# How a nanobody meets the helices of CheX

The starting design was a 117-residue nanobody that sat with all three of its binding loops against a mostly helical patch of the chemotaxis protein CheX, from an Omnitrophica bacterium. Every structure, gain, loss and tie described here is a computational estimate, not a measurement.

The CheX target sequence: MKSAHINPFLTACTDVFMEATSNVLERKEVTTERIETLRFPVTVFLGIAGPLWGQVFYCFEKDTARRTAGKMMGLATPPAELDELSLSAVAELGNIMTGRAIHEFEKMDLQLILTPPSVLLGDRIEYFFSIPTVNIHFTCPFGDIVASVGLVDTQLPPEAPIVVSKKLD

The starting nanobody: EVQLVESGGGLVQPGGSLRLSCVGSGRSLSIYTVGWYRQAPGQEPEFLARIEPSGSTEYADSVKGRFTISRDLAKSTVYLQMDYLKPEDTAVYYCNAYMKFQAPEAWGQGTQVTVSS

Residues are numbered sequentially along each chain, not by an antibody scheme. In the binder's first loop, CDR1, Arg27 hydrogen-bonded to the target's backbone, while Ser30 and Ile31 rested on the helix carrying CheX Glu19. In CDR2, Pro53 and Ser54 lay along the target's stretch from Ile96 to His103. In CDR3, Lys100 and Phe101 met CheX Glu92, and Gln102 made another bond to the target's backbone. Each new design was made from the running best, initially this nanobody.

## CDR3 and CDR2 along the Glu92 helix

The first design was S56R/K100L/F101Y. Binder Ser56 had grazed CheX His103, Lys100 had leaned on CheX Glu92, and Phe101 had covered CheX Ser88 and Glu92. Bearing these mutations, the nanobody was predicted to bind less strongly. No reliable pose emerged, but removing a positive charge beside a target glutamate may have contributed.

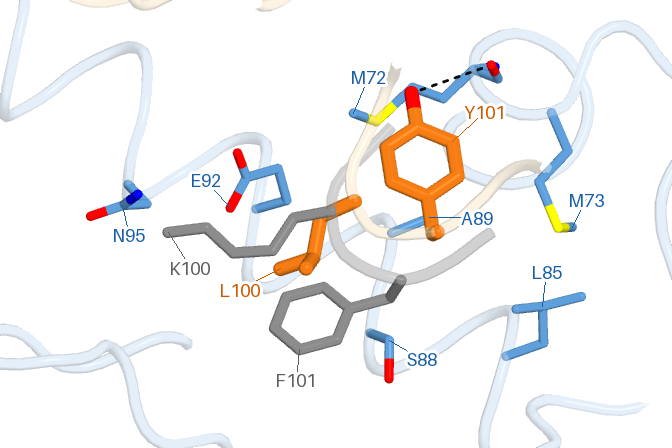
F101Y and K100L near CheX Met72, Ser88 and Glu92, with old side chains in gray, new ones in orange and target residues in blue. Here and below, any dashes link polar atoms that lie close in one sampled model; the description keeps to bonds found in a majority of the models.

E52W/P53Y/F101W put large aromatics in both loops, including at the Phe101 contact. Binder Glu52 had no steady partner, whereas Pro53 had rested on CheX Ile96 and hydrogen-bonded through its backbone to CheX Arg100. Of the two designs, the running best was by far the better predicted binder. The variant's placement was uncertain, though tyrosine may be too bulky for the proline's spot.

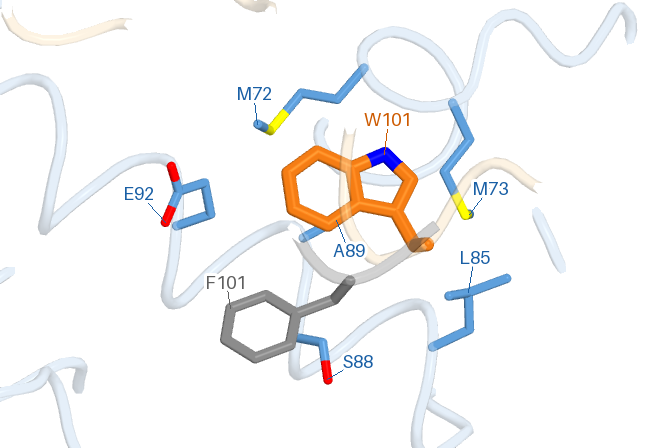
F101W, with the variant laid onto the earlier pose, near CheX Met73, Leu85 and Glu92.

E52Q/P53D/S56Q made polar substitutions in CDR2, with the proline on CheX Ile96 the only substantial contact among them. Scoring suggested much poorer binding. There was no trustworthy model of the contacts, but an aspartate would be expected to pay for shedding water against a hydrophobic isoleucine.

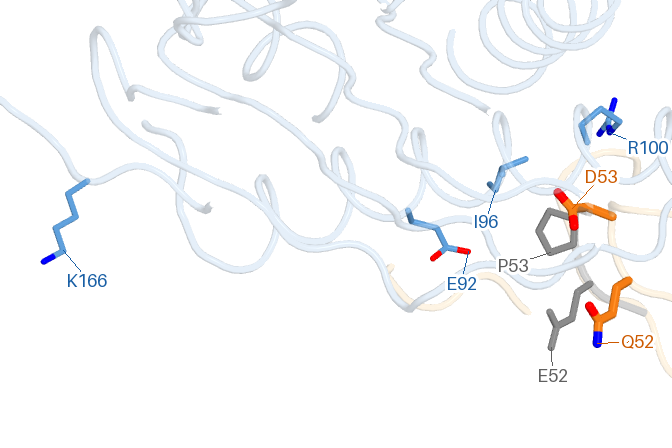
P53D and E52Q with CheX Glu92, Ile96, Arg100 and Lys166.

E52G/S54D moved an acid along the loop to replace Ser54, which had sat on CheX Gly99 and made a backbone hydrogen bond to CheX His103. The computed verdict was detrimental. With no dependable pose, the effects of a more flexible loop and a relocated charge could not be separated.

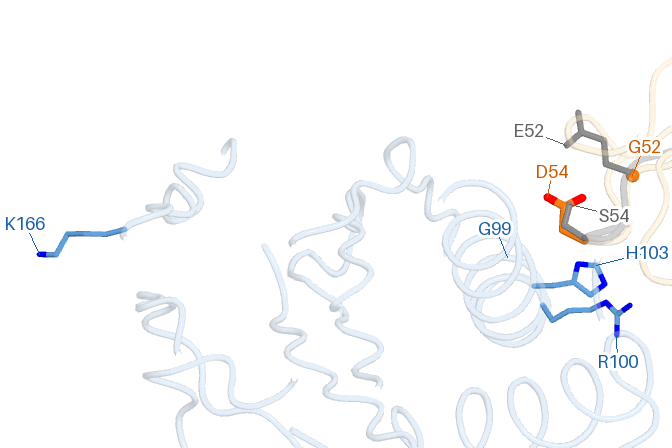
S54D and E52G with CheX Gly99, Arg100, His103 and Lys166.

E52R/S54A/F101W reversed the charge at binder position 52, trimmed the serine on CheX Gly99 and enlarged the ring on CheX Glu92. Computed binding was about unaltered, and the mutations were not kept.

Binder Trp101 packed against CheX Met72, Met73, Leu85, Ala89 and Glu92 and hydrogen-bonded to the Met72 backbone. Ala54 met CheX Asn95, and CDR1 picked up contacts too. However, Pro53 lost its bond to CheX Arg100, while Ser30 and Lys100 stopped packing against CheX Glu19 and Glu92, respectively. The gains and losses may have cancelled.

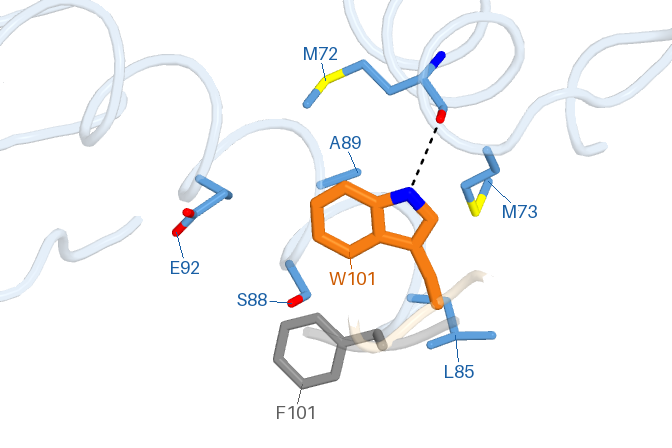
F101W, with the old binder laid onto the new pose, among CheX Met72, Met73, Leu85, Ala89 and Glu92.

## Around Ala20, Gly99 and the methionine pair

I31V/S54W shortened the binder isoleucine that lay against CheX Glu19 and Ala20, and replaced the serine over CheX Gly99 with tryptophan. With this pair, the nanobody was expected to bind less strongly. Its position was unresolved. A glycine lets a partner approach a helix closely, so the tryptophan may have lacked room.

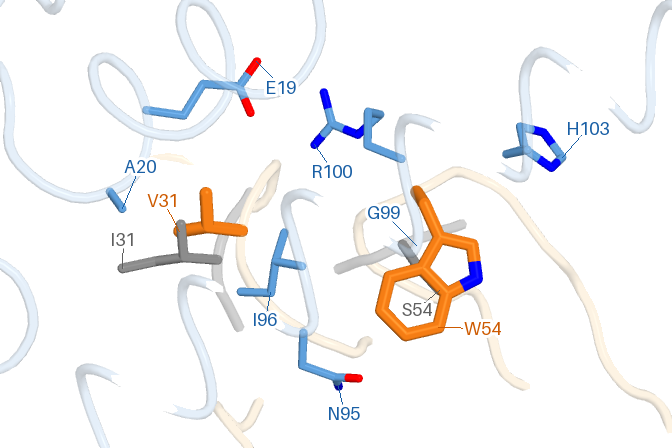
S54W and I31V near CheX Glu19, Ala20, Gly99 and His103.

E52G/S54D/Q102R repeated the earlier CDR2 pair and also replaced binder Gln102, which had hydrogen-bonded to the backbone of CheX Met73. Between this variant and the running best, the prediction favored the running best. No convincing pose was found, and adding arginine had not rescued the pair.

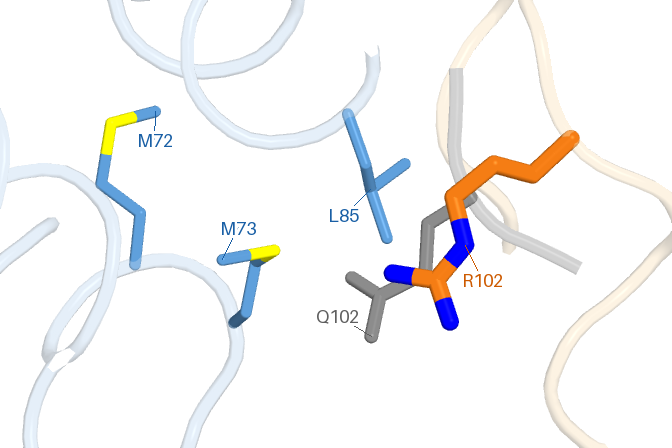
Q102R, with the variant overlaid on the earlier pose, beside CheX Met72, Met73 and Leu85.

I31P/S54L/S56L changed the isoleucine on CheX Glu19 and Ala20 and both serines near CheX His103. The calculation pointed to far poorer binding and left the contacts uncertain. Proline restricts the backbone and may have distorted CDR1, while the leucines could have crowded CDR2.

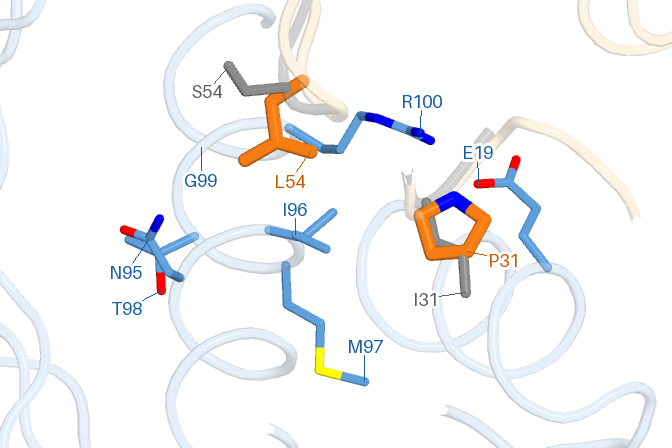
S54L and I31P, with the variant placed on the earlier pose, near CheX Glu19, Ile96, Gly99 and Arg100.

R27F/I31L stayed within CDR1, replacing the arginine bonded to the backbone of CheX Met72 and the isoleucine on CheX Ala20. The pair was judged detrimental to predicted binding. The model gave no firm placement, but a phenylalanine side chain cannot donate a hydrogen bond as arginine can, which may explain part of the loss.

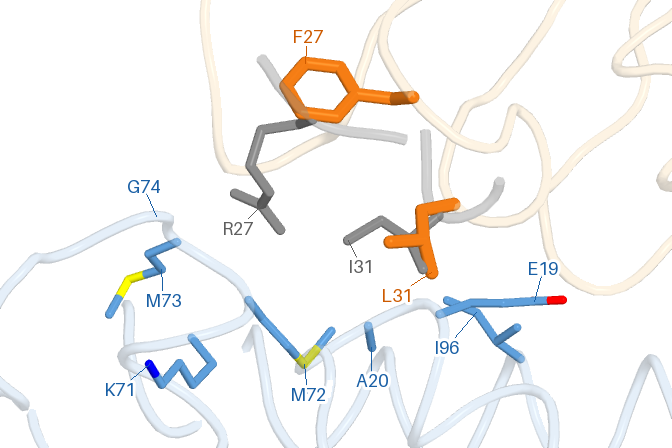
I31L and R27F with CheX Glu19, Ala20, Lys71 and Met72.

R27E/P53K/G55E reversed that arginine's charge, replaced the proline on CheX Ile96, and added an acid at binder Gly55, which had brushed CheX His103. Computed binding was much weaker, with no settled pose. Glutamate cannot donate to a backbone carbonyl, and lysine would bring charge to a hydrophobic contact, so either might have hurt.

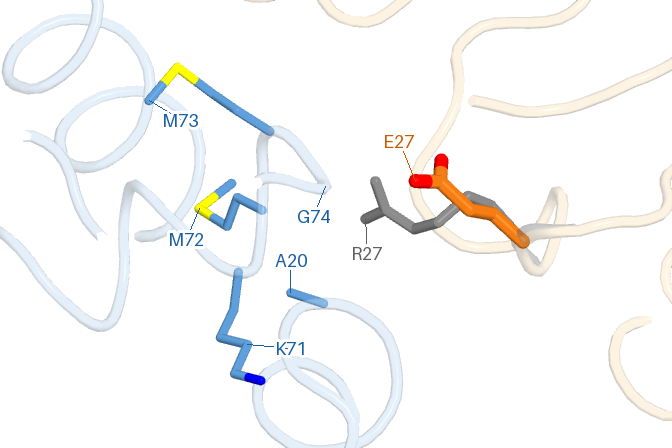
R27E, with the variant laid onto the earlier pose, near CheX Ala20, Lys71 and Met72.

S30Y/F101V replaced binder Ser30, which had touched CheX Glu19 and bonded through its backbone to CheX Arg100, along with the ring on CheX Ser88 and Glu92. Carrying both mutations, the nanobody was predicted to bind far less strongly. Its contacts could not be assigned, though valine may be too short to cover the ring's surface.

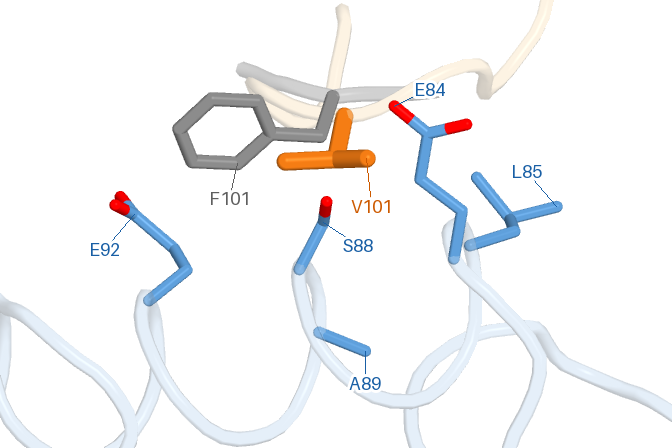
F101V, with the variant overlaid on the earlier pose, beside CheX Leu85, Ser88, Ala89 and Glu92.

## The loops facing Ile96 and Met72

E52W/P53Y/M99S again put tyrosine in place of the proline on CheX Ile96, with tryptophan beside it. It also shortened binder Met99, which had only skimmed CheX Met72. Of the two, the running best was much the stronger predicted binder. No clear pose emerged. E52W/P53Y had now fared badly with two different companions, suggesting a problem in the pair itself.

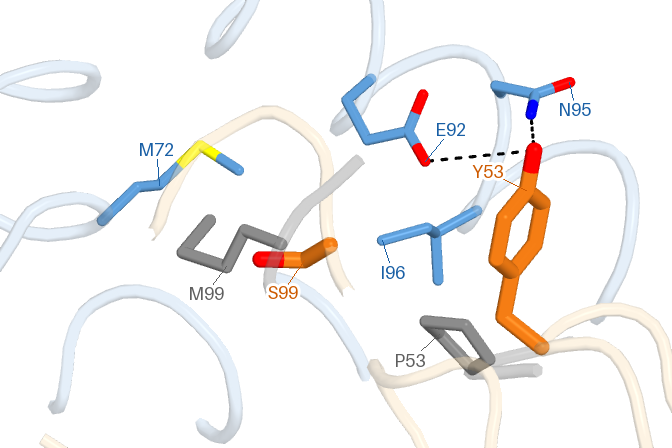
P53Y and M99S with CheX Met72, Glu92, Asn95 and Ile96.

R27L/I31T/S54A altered the binder's contacts with the target's Met72 backbone, Ala20 and Gly99, respectively. Scoring suggested much poorer binding, without a reliable structure. The CDR1 mutations are plausible causes, since leucine removes a hydrogen-bond donor and threonine offers less hydrophobic surface than isoleucine.

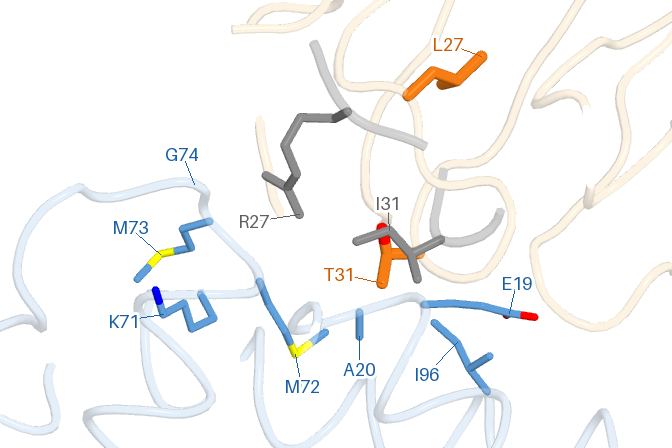
R27L and I31T, with the variant placed on the earlier pose, near CheX Glu19, Ala20, Met72 and Ile96.

S28H/P53G/S54A enlarged binder Ser28, which had no lasting contact, and shrank the two CDR2 residues on CheX Ile96 and Gly99. The computed verdict was beneficial, and this design became the running best.

His28 now packed against CheX Glu19 in place of Ser30. Gly53 only grazed CheX Ile96, and Ala54 rested on CheX Asn95. Elsewhere, the binder's framework Leu73 met CheX Arg100, and binder Lys100 formed a salt bridge with CheX Glu92. A slimmer CDR2 may have let the nanobody settle differently, though no single mutation can take the credit.

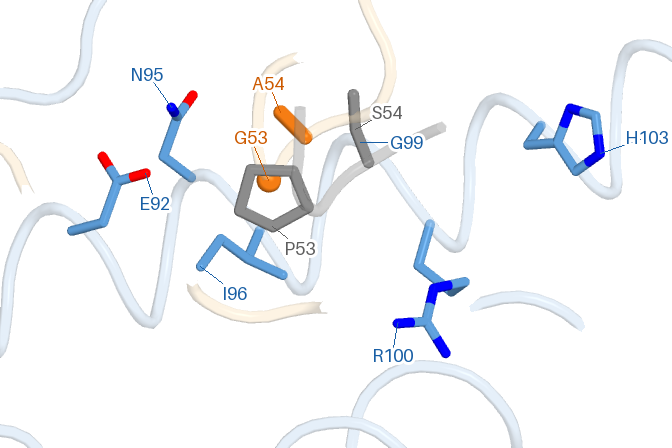
S54A and P53G along CheX Asn95, Ile96, Gly99 and Arg100.

On that background, E52R/M99S changed the unengaged binder glutamate and the methionine lightly touching CheX Met72. Computed binding was tighter, so both mutations were carried forward. Neither new residue held a steady target contact. Binder Phe101 gained packing against CheX Leu85, while the Lys100 salt bridge disappeared. These contacts do not clearly explain the improvement.

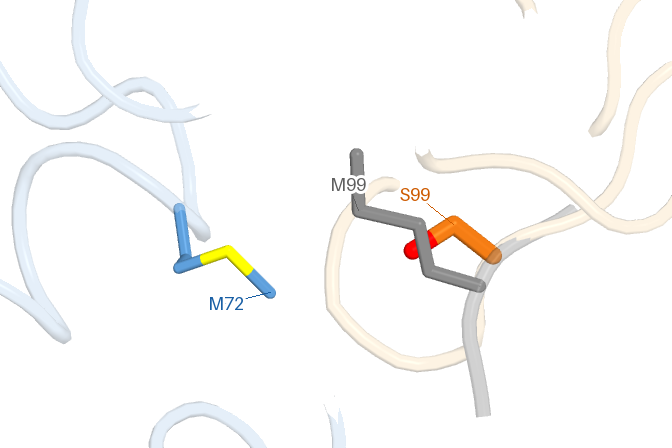
M99S beside CheX Met72.

## From the Lys71 backbone to Asn95

R27Y/F101L/Q102Y changed three well-engaged positions. In the running best, Arg27 hydrogen-bonded to the backbones of CheX Ala20 and Lys71. Phe101 nestled among CheX Met72, Met73, Leu85, Ser88, Ala89 and Glu92, and Gln102 lay against CheX Met73. Bearing these substitutions, the nanobody was predicted to bind far less strongly. The pose was uncertain, but leucine may fill that patch less well than a flat ring, and rigid tyrosines may not reach where flexible polar side chains did.

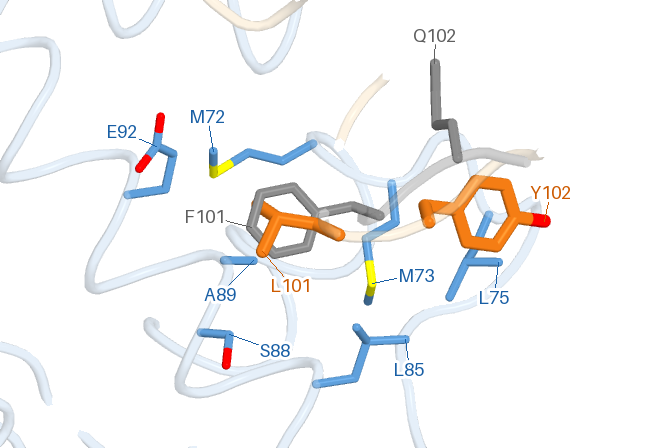
F101L and Q102Y among CheX Met72, Met73, Leu85, Ala89 and Glu92.

R27Q/Y32F/A103I replaced the same backbone-bonding arginine, together with binder Tyr32 and Ala103, neither of which had a steady partner. Of the two designs, the better predicted binder was the variant, which became the running best.

Gln27 hydrogen-bonded to the backbones of CheX Lys71 and Met72, suggesting that this position can do its job with a flexible donor and no charge. Phe32 made no steady contact, and Ile103 just reached CheX Leu85, against which Phe101 no longer packed. Binder Ile31 gained contact with CheX Met72. The three mutations were not tested separately.

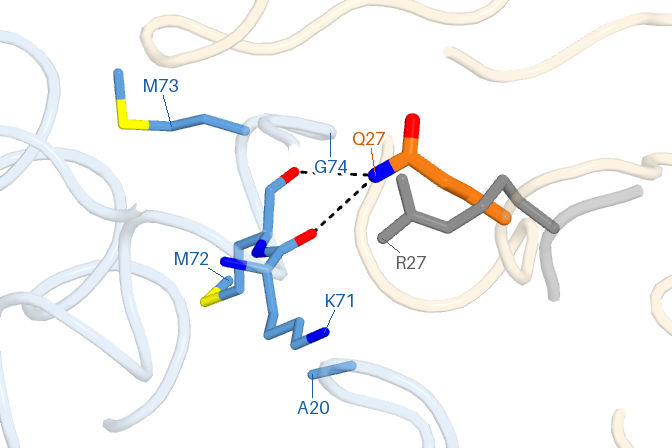
R27Q near CheX Ala20, Lys71, Met72 and Met73.

G53A/A54Y enlarged the binder glycine that skimmed CheX Glu92 and Ile96 and the alanine on CheX Asn95. Scoring suggested far poorer binding, and the pair was dropped. Ala53 did pack against CheX Ile96, and Tyr54 against Asn95, but binder Ile31 lost its contact with CheX Met72. Extra bulk in CDR2 may have disturbed the seating of CDR1.

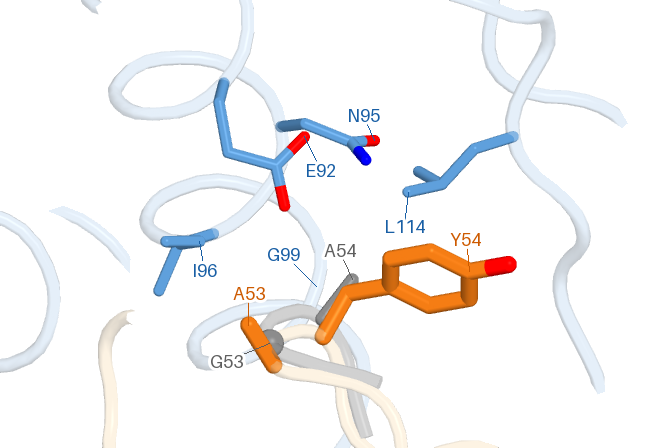
A54Y and G53A with CheX Glu92, Asn95, Ile96, Gly99 and Leu114.

## The whole interface

The best design overall carried R27Q/S28H/Y32F/E52R/P53G/S54A/M99S/A103I. It was predicted to bind far better than the start, and its interface was modelled with confidence.

Its sequence: EVQLVESGGGLVQPGGSLRLSCVGSGQHLSIFTVGWYRQAPGQEPEFLARIRGAGSTEYADSVKGRFTISRDLAKSTVYLQMDYLKPEDTAVYYCNAYSKFQIPEAWGQGTQVTVSS

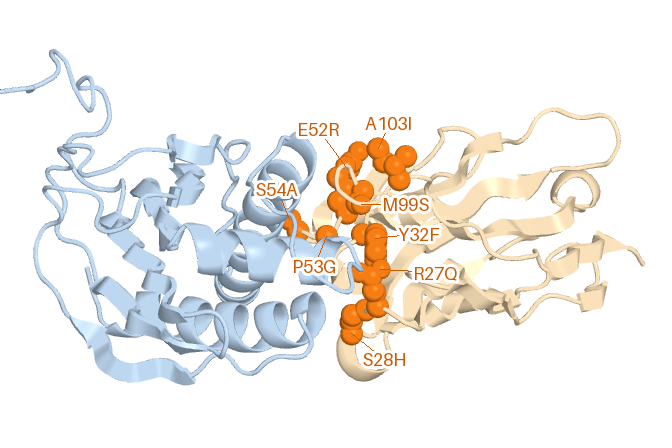
The final complex, with CheX in pale blue, the nanobody in pale orange and side chains that differ from the start as orange spheres.

Against this face of CheX, the predictions favor flexible hydrogen-bonding side chains for the target's backbone from Lys71 to Met73, supplied here by binder Gln27 and Gln102. Beside them they favor hydrophobic packing, with Ile31 on CheX Ala20, Met72 and Ile96, and Phe101 on CheX Met72, Met73, Ala89 and Glu92. Tryptophan at 101 was tolerated in one combination, but every design that replaced Ile31 fared worse. At CheX Glu19, the favored arrangement has binder His28 packing and Ser30 hydrogen-bonding.

In CDR2, the predictions favor small residues, Gly53 and Ala54, facing CheX Ile96 and Asn95. The binder's framework Leu73 also rests on CheX Arg100, although binder Arg71 still holds a like charge close by.

The predictions argue against bulky or charged residues at binder positions 53 and 54, hydrophobic, aromatic or acidic ones at 27, and smaller aliphatic ones at 101. Because every design combined mutations, these preferences are inferred from patterns across designs.